The site on DNA polymerase subunit III from Neisseriaceae poses a mixed chemical problem. Charged side chains sit alongside greasy ones and a glycine-rich loop that offers little but backbone. A binder has to suit all three, and the candidate here is a helical minibinder of 74 residues. Every structure and outcome below is computed, with no binding measurements behind it.

Target sequence: MKSLSVFLVALTLSACAATGTQFDSFKQPSEGQSMIYVYRPKAFIGGGVHFKVAANDTIIGRLRNGGYVEKELPPGEYDIWAQTEAKRSILVELKPNETRCVRAGVNMGMWVGRPYFETVSLNECKKGIQGLKQSS

Starting binder: SEFYEEFKKIYEEFKKKFDEVEEENKDASEDELLDKVDELQKKLRAEAKKRGLIPMIVFMVLDELYEELEEELQ

Predicted starting complex, target first:
Amino acid sequence: MKSLSVFLVALTLSACAATGTQFDSFKQPSEGQSMIYVYRPKAFIGGGVHFKVAANDTIIGRLRNGGYVEKELPPGEYDIWAQTEAKRSILVELKPNETRCVRAGVNMGMWVGRPYFETVSLNECKKGIQGLKQSS
Amino acid sequence: SEFYEEFKKIYEEFKKKFDEVEEENKDASEDELLDKVDELQKKLRAEAKKRGLIPMIVFMVLDELYEELEEELQ
């Protein structure tokens, strides 16, 4: 739906348009729960390679160039994965009351942009996720 | 240059395909539209490989078209 305002107050975007919220701070999980952040620093080329990120069978969100996704999950071991023409995954353990970060990106092959994932510390995550916008 | 002319040709061709998918999905949610565009991108890359097109130009065209689409959806 692209019904944009054509009136003098034309800066109002459709409620259905992408509304990427810039990262501010890590949310605390609910008591006994966990939080996972997956972020994708902006890359020079390959930005058109989007992918949905899942934790086991649960979709976390669509990860765009310069974006991040977040999800509250019960503690446990998770297969964090995405698929383009190729599937890539990483195993992540989430402990109660824990927040974990995964850095993602795209490895550019000749014809296929492949997802990659790596766990990072919260300190490294804070540096890399600054200025990124929440994807859906 | 020859690269720029090739970029323009591929861009015009792929833009038509993006426009077709947009029209076919004009009543779909943003996420549903983007799913269809992701499928189109995979198909176009596979076809480009068979046609012997220059991979960097194809990725650059698709990056531009996605960026244009995302701007349109804001």
């Amino acid at each position: 739906m692209k019904s944009l305002s054509v009136f003098l107050v034309a800066l109002t975007l459709s409620a259905c348009a992408a509304t990427g919220t810039q990262f501010d701070s890590f949310k605390q999980p609910s008591e006994g729960q966990s939080m996972i952040y997956v972020y994708r620093p902006k890359a020079f080329i390959g930005g058109g390679v989007h992918f949905k990120v899942a934790a086991n069978d649960t979709i976390i969100g669509r990860l765009r160039n310069g974006g991040y996704v977040e999800k509250e999950l019960p503690p446990g071991e998770y297969d964090i994965w995405a698929q383009t023409e190729a599937k890539r995954s990483i195993l992540v353990e989430l402990k109660p009351n824990e927040t974990r970060c995964v850095r993602a990106g795209v490895n550019m092959g000749m014809w296929v942009g492949r997802p990659y994932f790596e766990t990072v510390s919260l300190n490294e995550c804070k540096k890399g996720i600054q200025g990124l916008k929440q994807s859906s | 240059s020859e690269f720029y002319e090739e970029f323009k040709k591929i861009y015009e061709e792929f833009k038509k395909k993006f426009d077709e998918v947009e029209e076919e999905n004009k009543d779909a949610s943003e996420d549903e539209l983007l799913d269809k565009v992701d499928e189109l991108q995979k198909k176009l890359r596979a076809e480009a490989k068979k046609r012997g097109l220059i991979p960097m130009i194809v990725f650059m065209v698709l990056d531009e078209l996605y960026e244009e689409l995302e701007e349109e959806l804001q």

Each variant edits the working design, meaning the best so far, and is compared with it.

## Gln41 to alanine

Q: Binder Gln41, in helix 2, has no steady contact with the target. What does p.Gln41Ala do?

A: The variant is predicted to bind far worse, and the model cannot place it reliably. The starting contacts don't explain why.

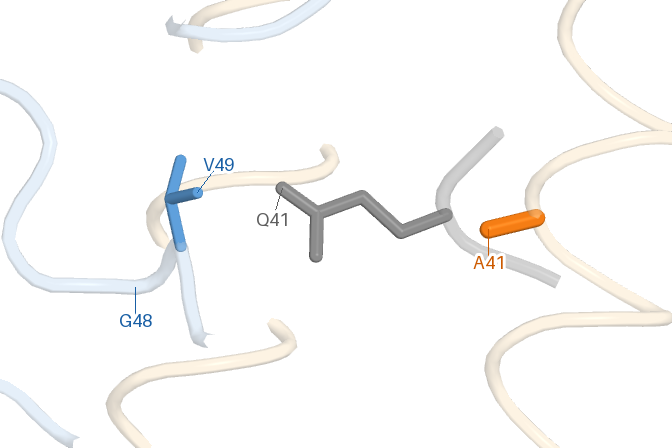
The p.Gln41Ala edit near target Gly48 and Val49, with the old side chain gray, the new one orange and target residues blue. The close-ups each come from a single predicted structure, whose polar contacts are dashed; only those that persist from model to model count as bonds in the text.

## Asp38 to tryptophan

Q: Binder Asp38, in helix 2, forms a salt bridge with target Arg62. How does p.Asp38Trp fare?

A: It is expected to reduce affinity sharply, and no dependable pose emerges. In this binder, the large ring apparently fails to make up for the lost charge pair.

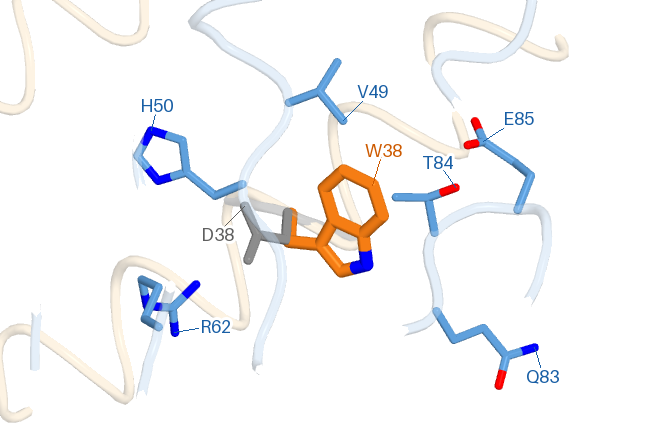
The p.Asp38Trp variant overlaid on the earlier pose, near target Val49, His50, Arg62 and Thr84.

## Glu72 to arginine

Q: Binder Glu72, in helix 3, makes no lasting target contact. What follows from the charge reversal p.Glu72Arg?

A: Binding is much less likely, by the model, and the placement is uncertain. No lost contact accounts for this.

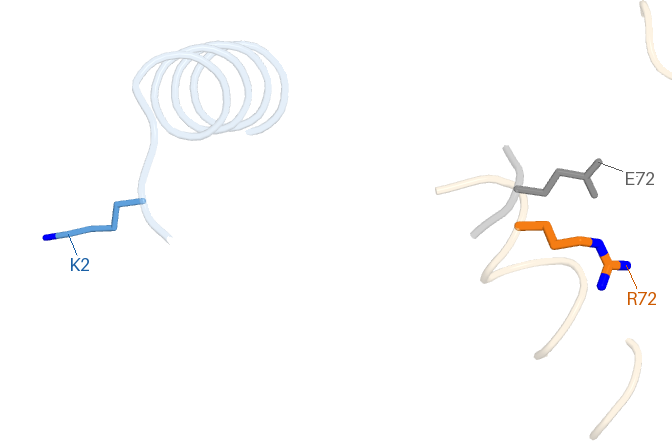
The p.Glu72Arg edit near target Lys2.

## Glu30 to methionine

Q: In helix 2, binder Glu30 pairs with target Arg64. What happens with p.Glu30Met?

A: Predicted binding is far worse, with no trustworthy pose. Methionine is uncharged, so losing the salt bridge is a plausible cause.

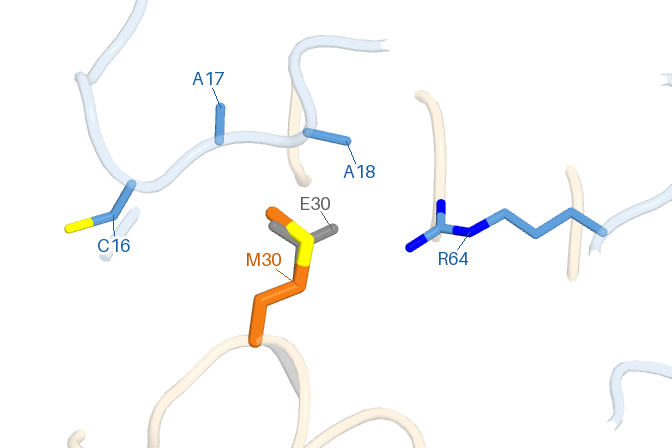
The p.Glu30Met variant overlaid on the earlier pose, near target Ala17, Ala18 and Arg64.

## Asp63 to glutamate

Q: Binder Asp63, in helix 3, rests against target Gly46 and hydrogen-bonds to the backbone of target Gly48. What does p.Asp63Glu do?

A: A steep drop in affinity is expected, and the model settles on no clear arrangement. The charge is unchanged, so the extra carbon probably pushes the carboxylate out of register with the loop.

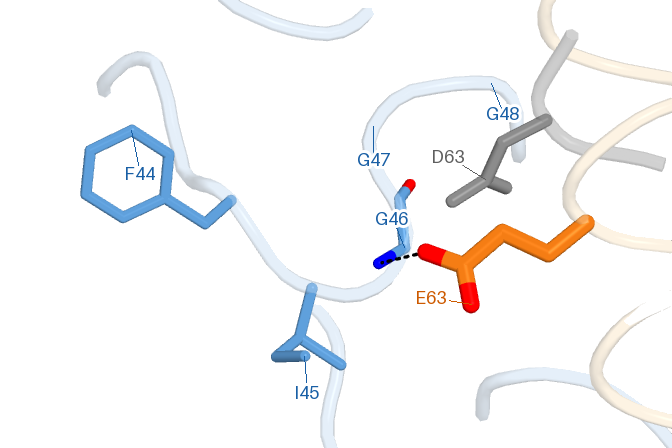
The p.Asp63Glu edit beside target residues Phe44 through Gly48.

## Ala48 to glycine

Q: Binder Ala48, in helix 2, lies against target Trp111. How does p.Ala48Gly fare?

A: The variant is predicted to bind far better and becomes the working design. The glycine only grazes Trp111. Glycine usually costs helix stability, but removing the methyl group may give the target's ring room to settle. In this design, binder Arg45 also hydrogen-bonds to the Trp111 backbone.

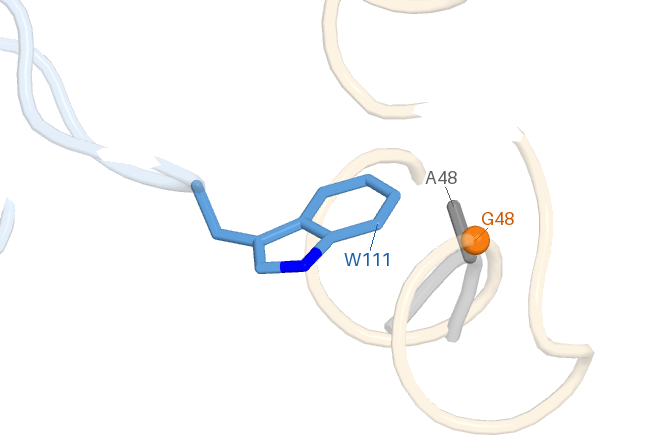
The p.Ala48Gly edit beside target Trp111.

## Phe59 to histidine

Q: Binder Phe59, in helix 3, nestles against target Ile45, Met108, Trp111 and Val112. What comes of p.Phe59His?

A: It is predicted to bind worse. Histidine keeps Met108 and Trp111 and hydrogen-bonds to the backbone of target Met110, but loses Ile45 and Val112. Binder Arg45 loses its hydrogen bond to Trp111 too. This greasy patch seems to prefer the larger, nonpolar ring.

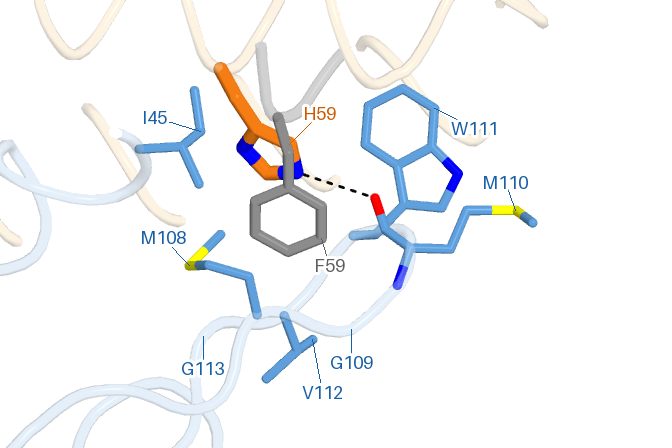
The p.Phe59His edit among target Ile45, Met108, Met110, Trp111 and Val112.

## Lys42 to alanine

Q: Binder Lys42, in helix 2, leans on target Thr84 and Glu85. What is the effect of p.Lys42Ala?

A: The edit is expected to reduce affinity. Alanine touches only Glu85, and the pose shifts, bringing binder Glu64, Glu67 and Gln74 against target Leu11, Ala15 and Thr19, respectively. These additions apparently don't replace a long, positive side chain beside an acid.

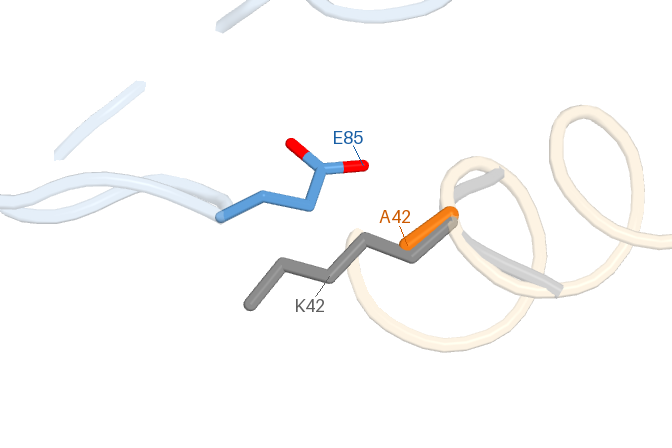
The p.Lys42Ala edit near target Glu85, with the old binder overlaid on the new pose.

## Gln41 to histidine

Q: In the working design, binder Gln41 hydrogen-bonds to the backbone of target Gly48. What about p.Gln41His?

A: By the model, this variant is much less likely to bind, and its position is unresolved. Histidine can form hydrogen bonds, but its rigid ring may lack glutamine's reach.

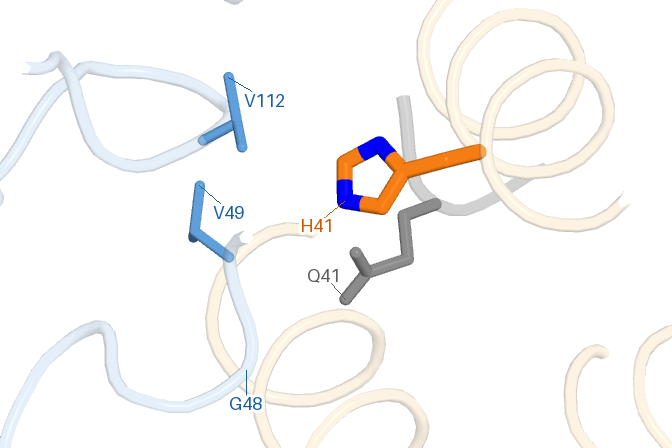
The p.Gln41His edit near target Gly48, Val49 and Val112.

## Leu34 to phenylalanine

Q: Binder Leu34, in helix 2, sits against target Arg62. How does p.Leu34Phe fare?

A: The prediction is for far worse binding, without a reliable pose. Both side chains are hydrophobic, which suggests that the fit against the arginine depends on shape.

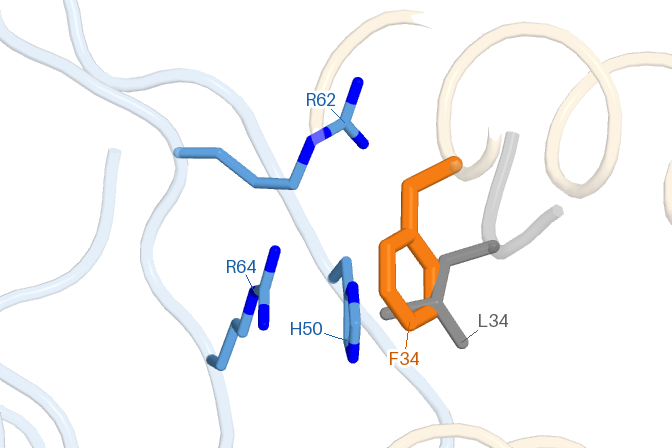
The p.Leu34Phe edit near target His50, Arg62 and Arg64.

## Leu53 to isoleucine

Q: Binder Leu53, in a loop, just brushes target Trp111. What does p.Leu53Ile do?

A: It is less likely to bind, by the model. Isoleucine brushes Trp111 too, but binder Arg45 and Val58 lose their packing on that residue, and Arg45 loses its hydrogen bond there. Moving the side chain's branch point may reshape the pocket indirectly.

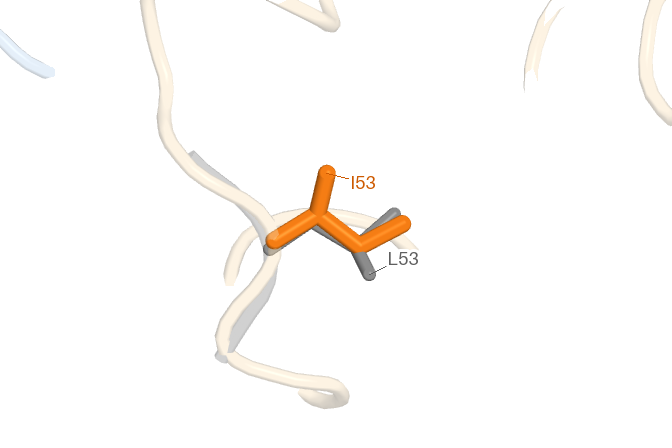
The p.Leu53Ile edit, with the old binder overlaid on the new pose and no target residue near enough to draw.

## Lys49 to valine

Q: Binder Lys49, in helix 2, lies along target Trp111. What follows from p.Lys49Val?

A: A large loss of affinity is expected. Valine still contacts Trp111, but binder Arg45 and Val58 again lose their hold on it. Lysine's long, flexible chain probably seats the ring in a way a short, branched one cannot.

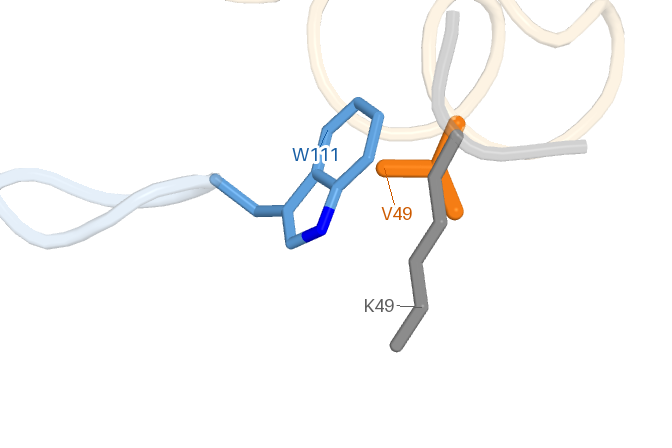
The p.Lys49Val edit beside target Trp111.

## Tyr66 to leucine

Q: Binder Tyr66, in helix 3, covers target Gly48 and His50. What happens with p.Tyr66Leu?

A: The variant is predicted to bind far worse, and its docking is uncertain. A flat aromatic face likely suits the glycine backbone and histidine ring better than leucine does.

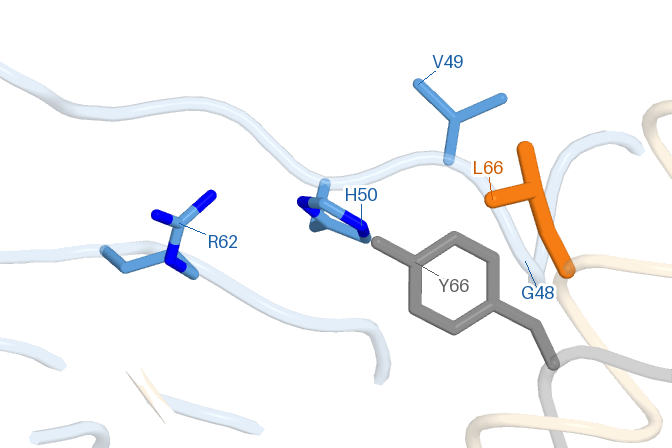
The p.Tyr66Leu edit near target Gly48, Val49, His50 and Arg62.

## Asp38 to tryptophan, alongside Gly48

Q: Binder Asp38 still pairs with target Arg62. How does p.Asp38Trp fare now that the binder carries Gly48?

A: This time it is expected to enhance affinity, and it joins the working design. Tryptophan gives up the salt bridge and spreads across target Val49, His50 and Thr84, while binder Asp31 and Asp35 still pair with Arg62. The two attempts differ only at binder position 48, so the ring may pay off only once the glycine has helped seat the binder.

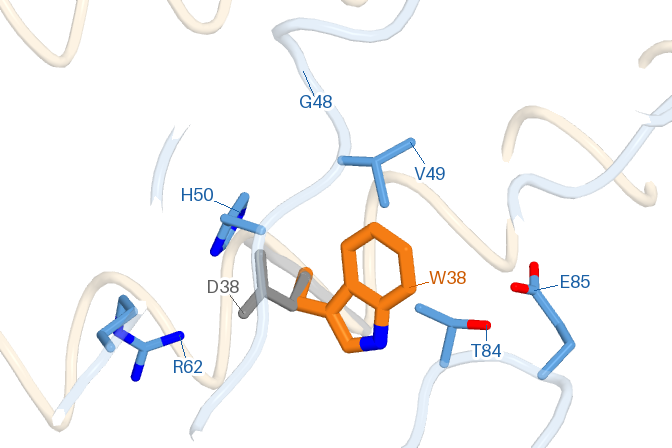
The p.Asp38Trp edit among target Val49, His50, Arg62 and Thr84.

## Gly48 to phenylalanine

Q: Binder Gly48 makes only glancing contact with target Trp111. What does p.Gly48Phe do?

A: Binding becomes much less likely, by the model, which finds no convincing pose. Glycine outperforms both alanine and phenylalanine here, suggesting that Trp111 needs the space.

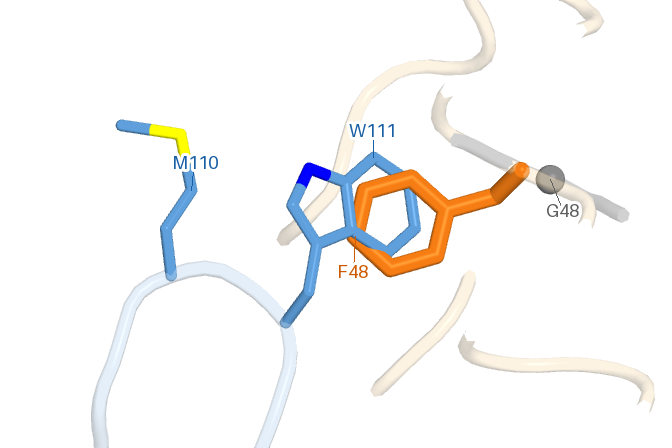
The p.Gly48Phe variant overlaid on the earlier pose, near target Met110 and Trp111.

## Leu34 to isoleucine

Q: Binder Leu34 remains against target Arg62. What comes of p.Leu34Ile?

A: Far worse binding is predicted. Isoleucine only skims target His50 and Arg64. Binder Glu30 and Glu70 lose their salt bridges to Arg64, and binder Asp31 loses a backbone hydrogen bond to Arg62. Together with the phenylalanine result, this suggests that leucine's particular shape supports the surrounding polar network.

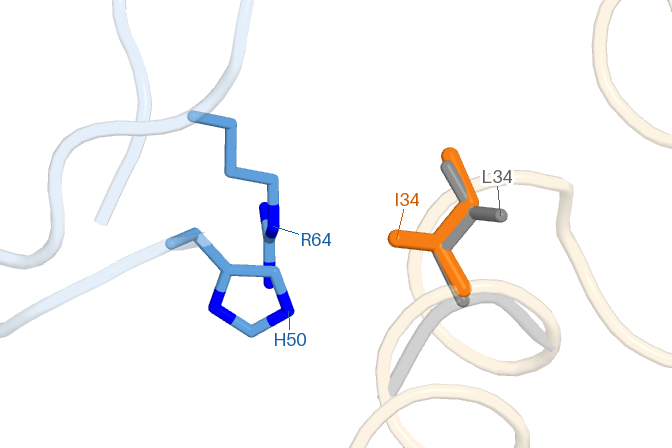
The p.Leu34Ile edit near target His50 and Arg64, with the old binder overlaid on the new pose.

## Gln41 to threonine

Q: Binder Gln41 now hydrogen-bonds to target His50 as well as the target Gly48 backbone. What is the effect of p.Gln41Thr?

A: It is expected to reduce affinity greatly, leaving the pose in doubt. Threonine is polar but probably too short to reach these partners.

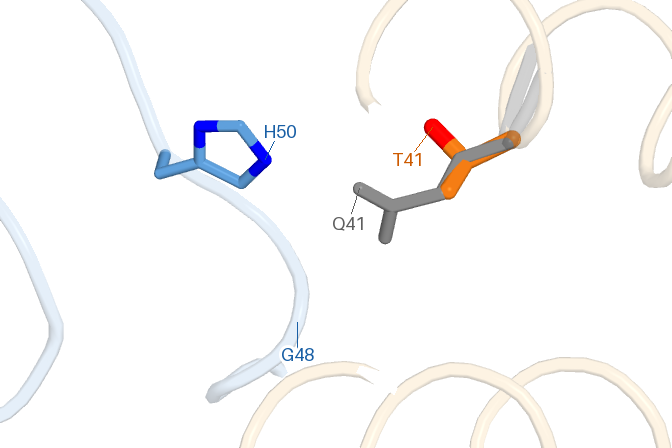
The p.Gln41Thr variant overlaid on the earlier pose, near target Gly48 and His50.

## Asp63 to leucine

Q: Binder Asp63 now hydrogen-bonds to the backbone of target Gly46, Gly47 and Gly48, and presses against the first two. How does p.Asp63Leu fare?

A: It is predicted to bind far worse, with no settled placement. Leucine's side chain cannot accept hydrogen bonds. Given the glutamate result, the loop appears to need both aspartate's polarity and its length.

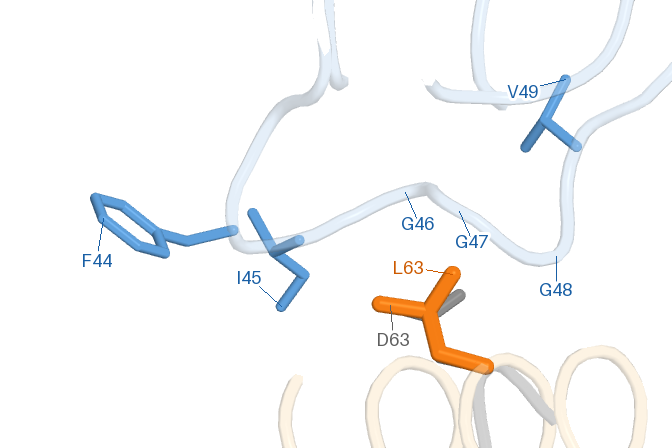
The p.Asp63Leu variant overlaid on the earlier pose, beside target residues Phe44 through Val49.

## Gln41 to phenylalanine

Q: Binder Gln41 still links target His50 and the target Gly48 backbone. What happens with p.Gln41Phe?

A: The model rates binding much less likely and gives no firm pose. Phenylalanine cannot make those hydrogen bonds. Small, polar and aromatic replacements all fare badly, so glutamine's long, amide-tipped chain seems particularly suited here.

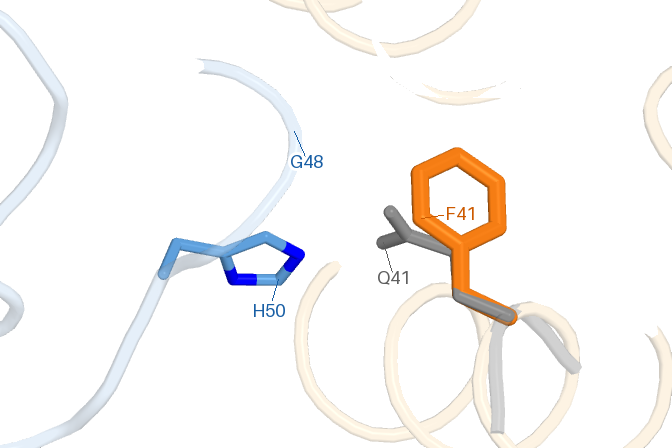
The p.Gln41Phe variant overlaid on the earlier pose, near target Gly48 and His50.

## The resulting design

The overall best carries p.Ala48Gly and p.Asp38Trp. It is predicted to bind far better than the starting binder, and its interface is modelled with confidence.

Final binder: SEFYEEFKKIYEEFKKKFDEVEEENKDASEDELLDKVWELQKKLRAEGKKRGLIPMIVFMVLDELYEELEEELQ

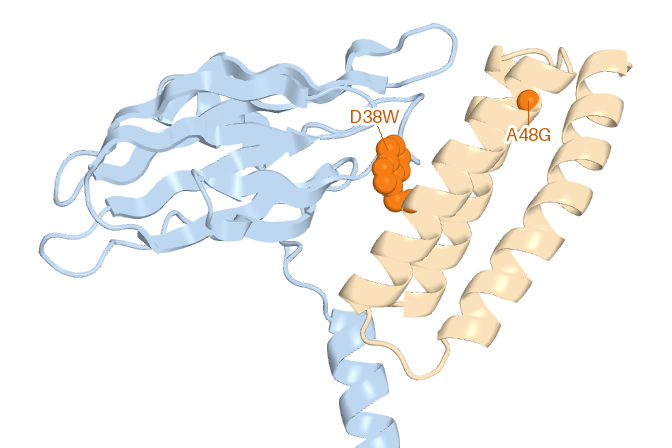
The whole final complex, with the target pale blue, the binder pale orange and side chains that differ from the start as orange spheres.

## What this target wants

Around target Trp111, the predictions favor a roomy pocket: glycine at binder position 48, long side chains at Arg45 and Lys49, and nonpolar packing from Pro55, Val58 and Phe59, with Leu53 at the edge.

Along the target's glycine loop and His50, they favor precise hydrogen bonding from binder Asp63 and Gln41, with aromatic cover from Tyr66. Tryptophan at 38 is favored too, but only in the binder that has Gly48.

The target's charges are best met, in the model, by opposite ones. Binder Glu30 and Glu70 face target Arg64, binder Asp31 and Asp35 face target Lys52 and Arg62, and binder Lys42 and Arg45 sit by target Glu85. Binder Leu34 supplies a close nonpolar fit against Arg62.

The predictions argue against bulk at binder position 48, a polar ring at 59, shorter side chains at 42 and 49, removing the acid at 30, reversing the charge at 72, and replacing Gln41. Even aspartate to glutamate at 63, or leucine to isoleucine at 34 or 53, is expected to cost affinity.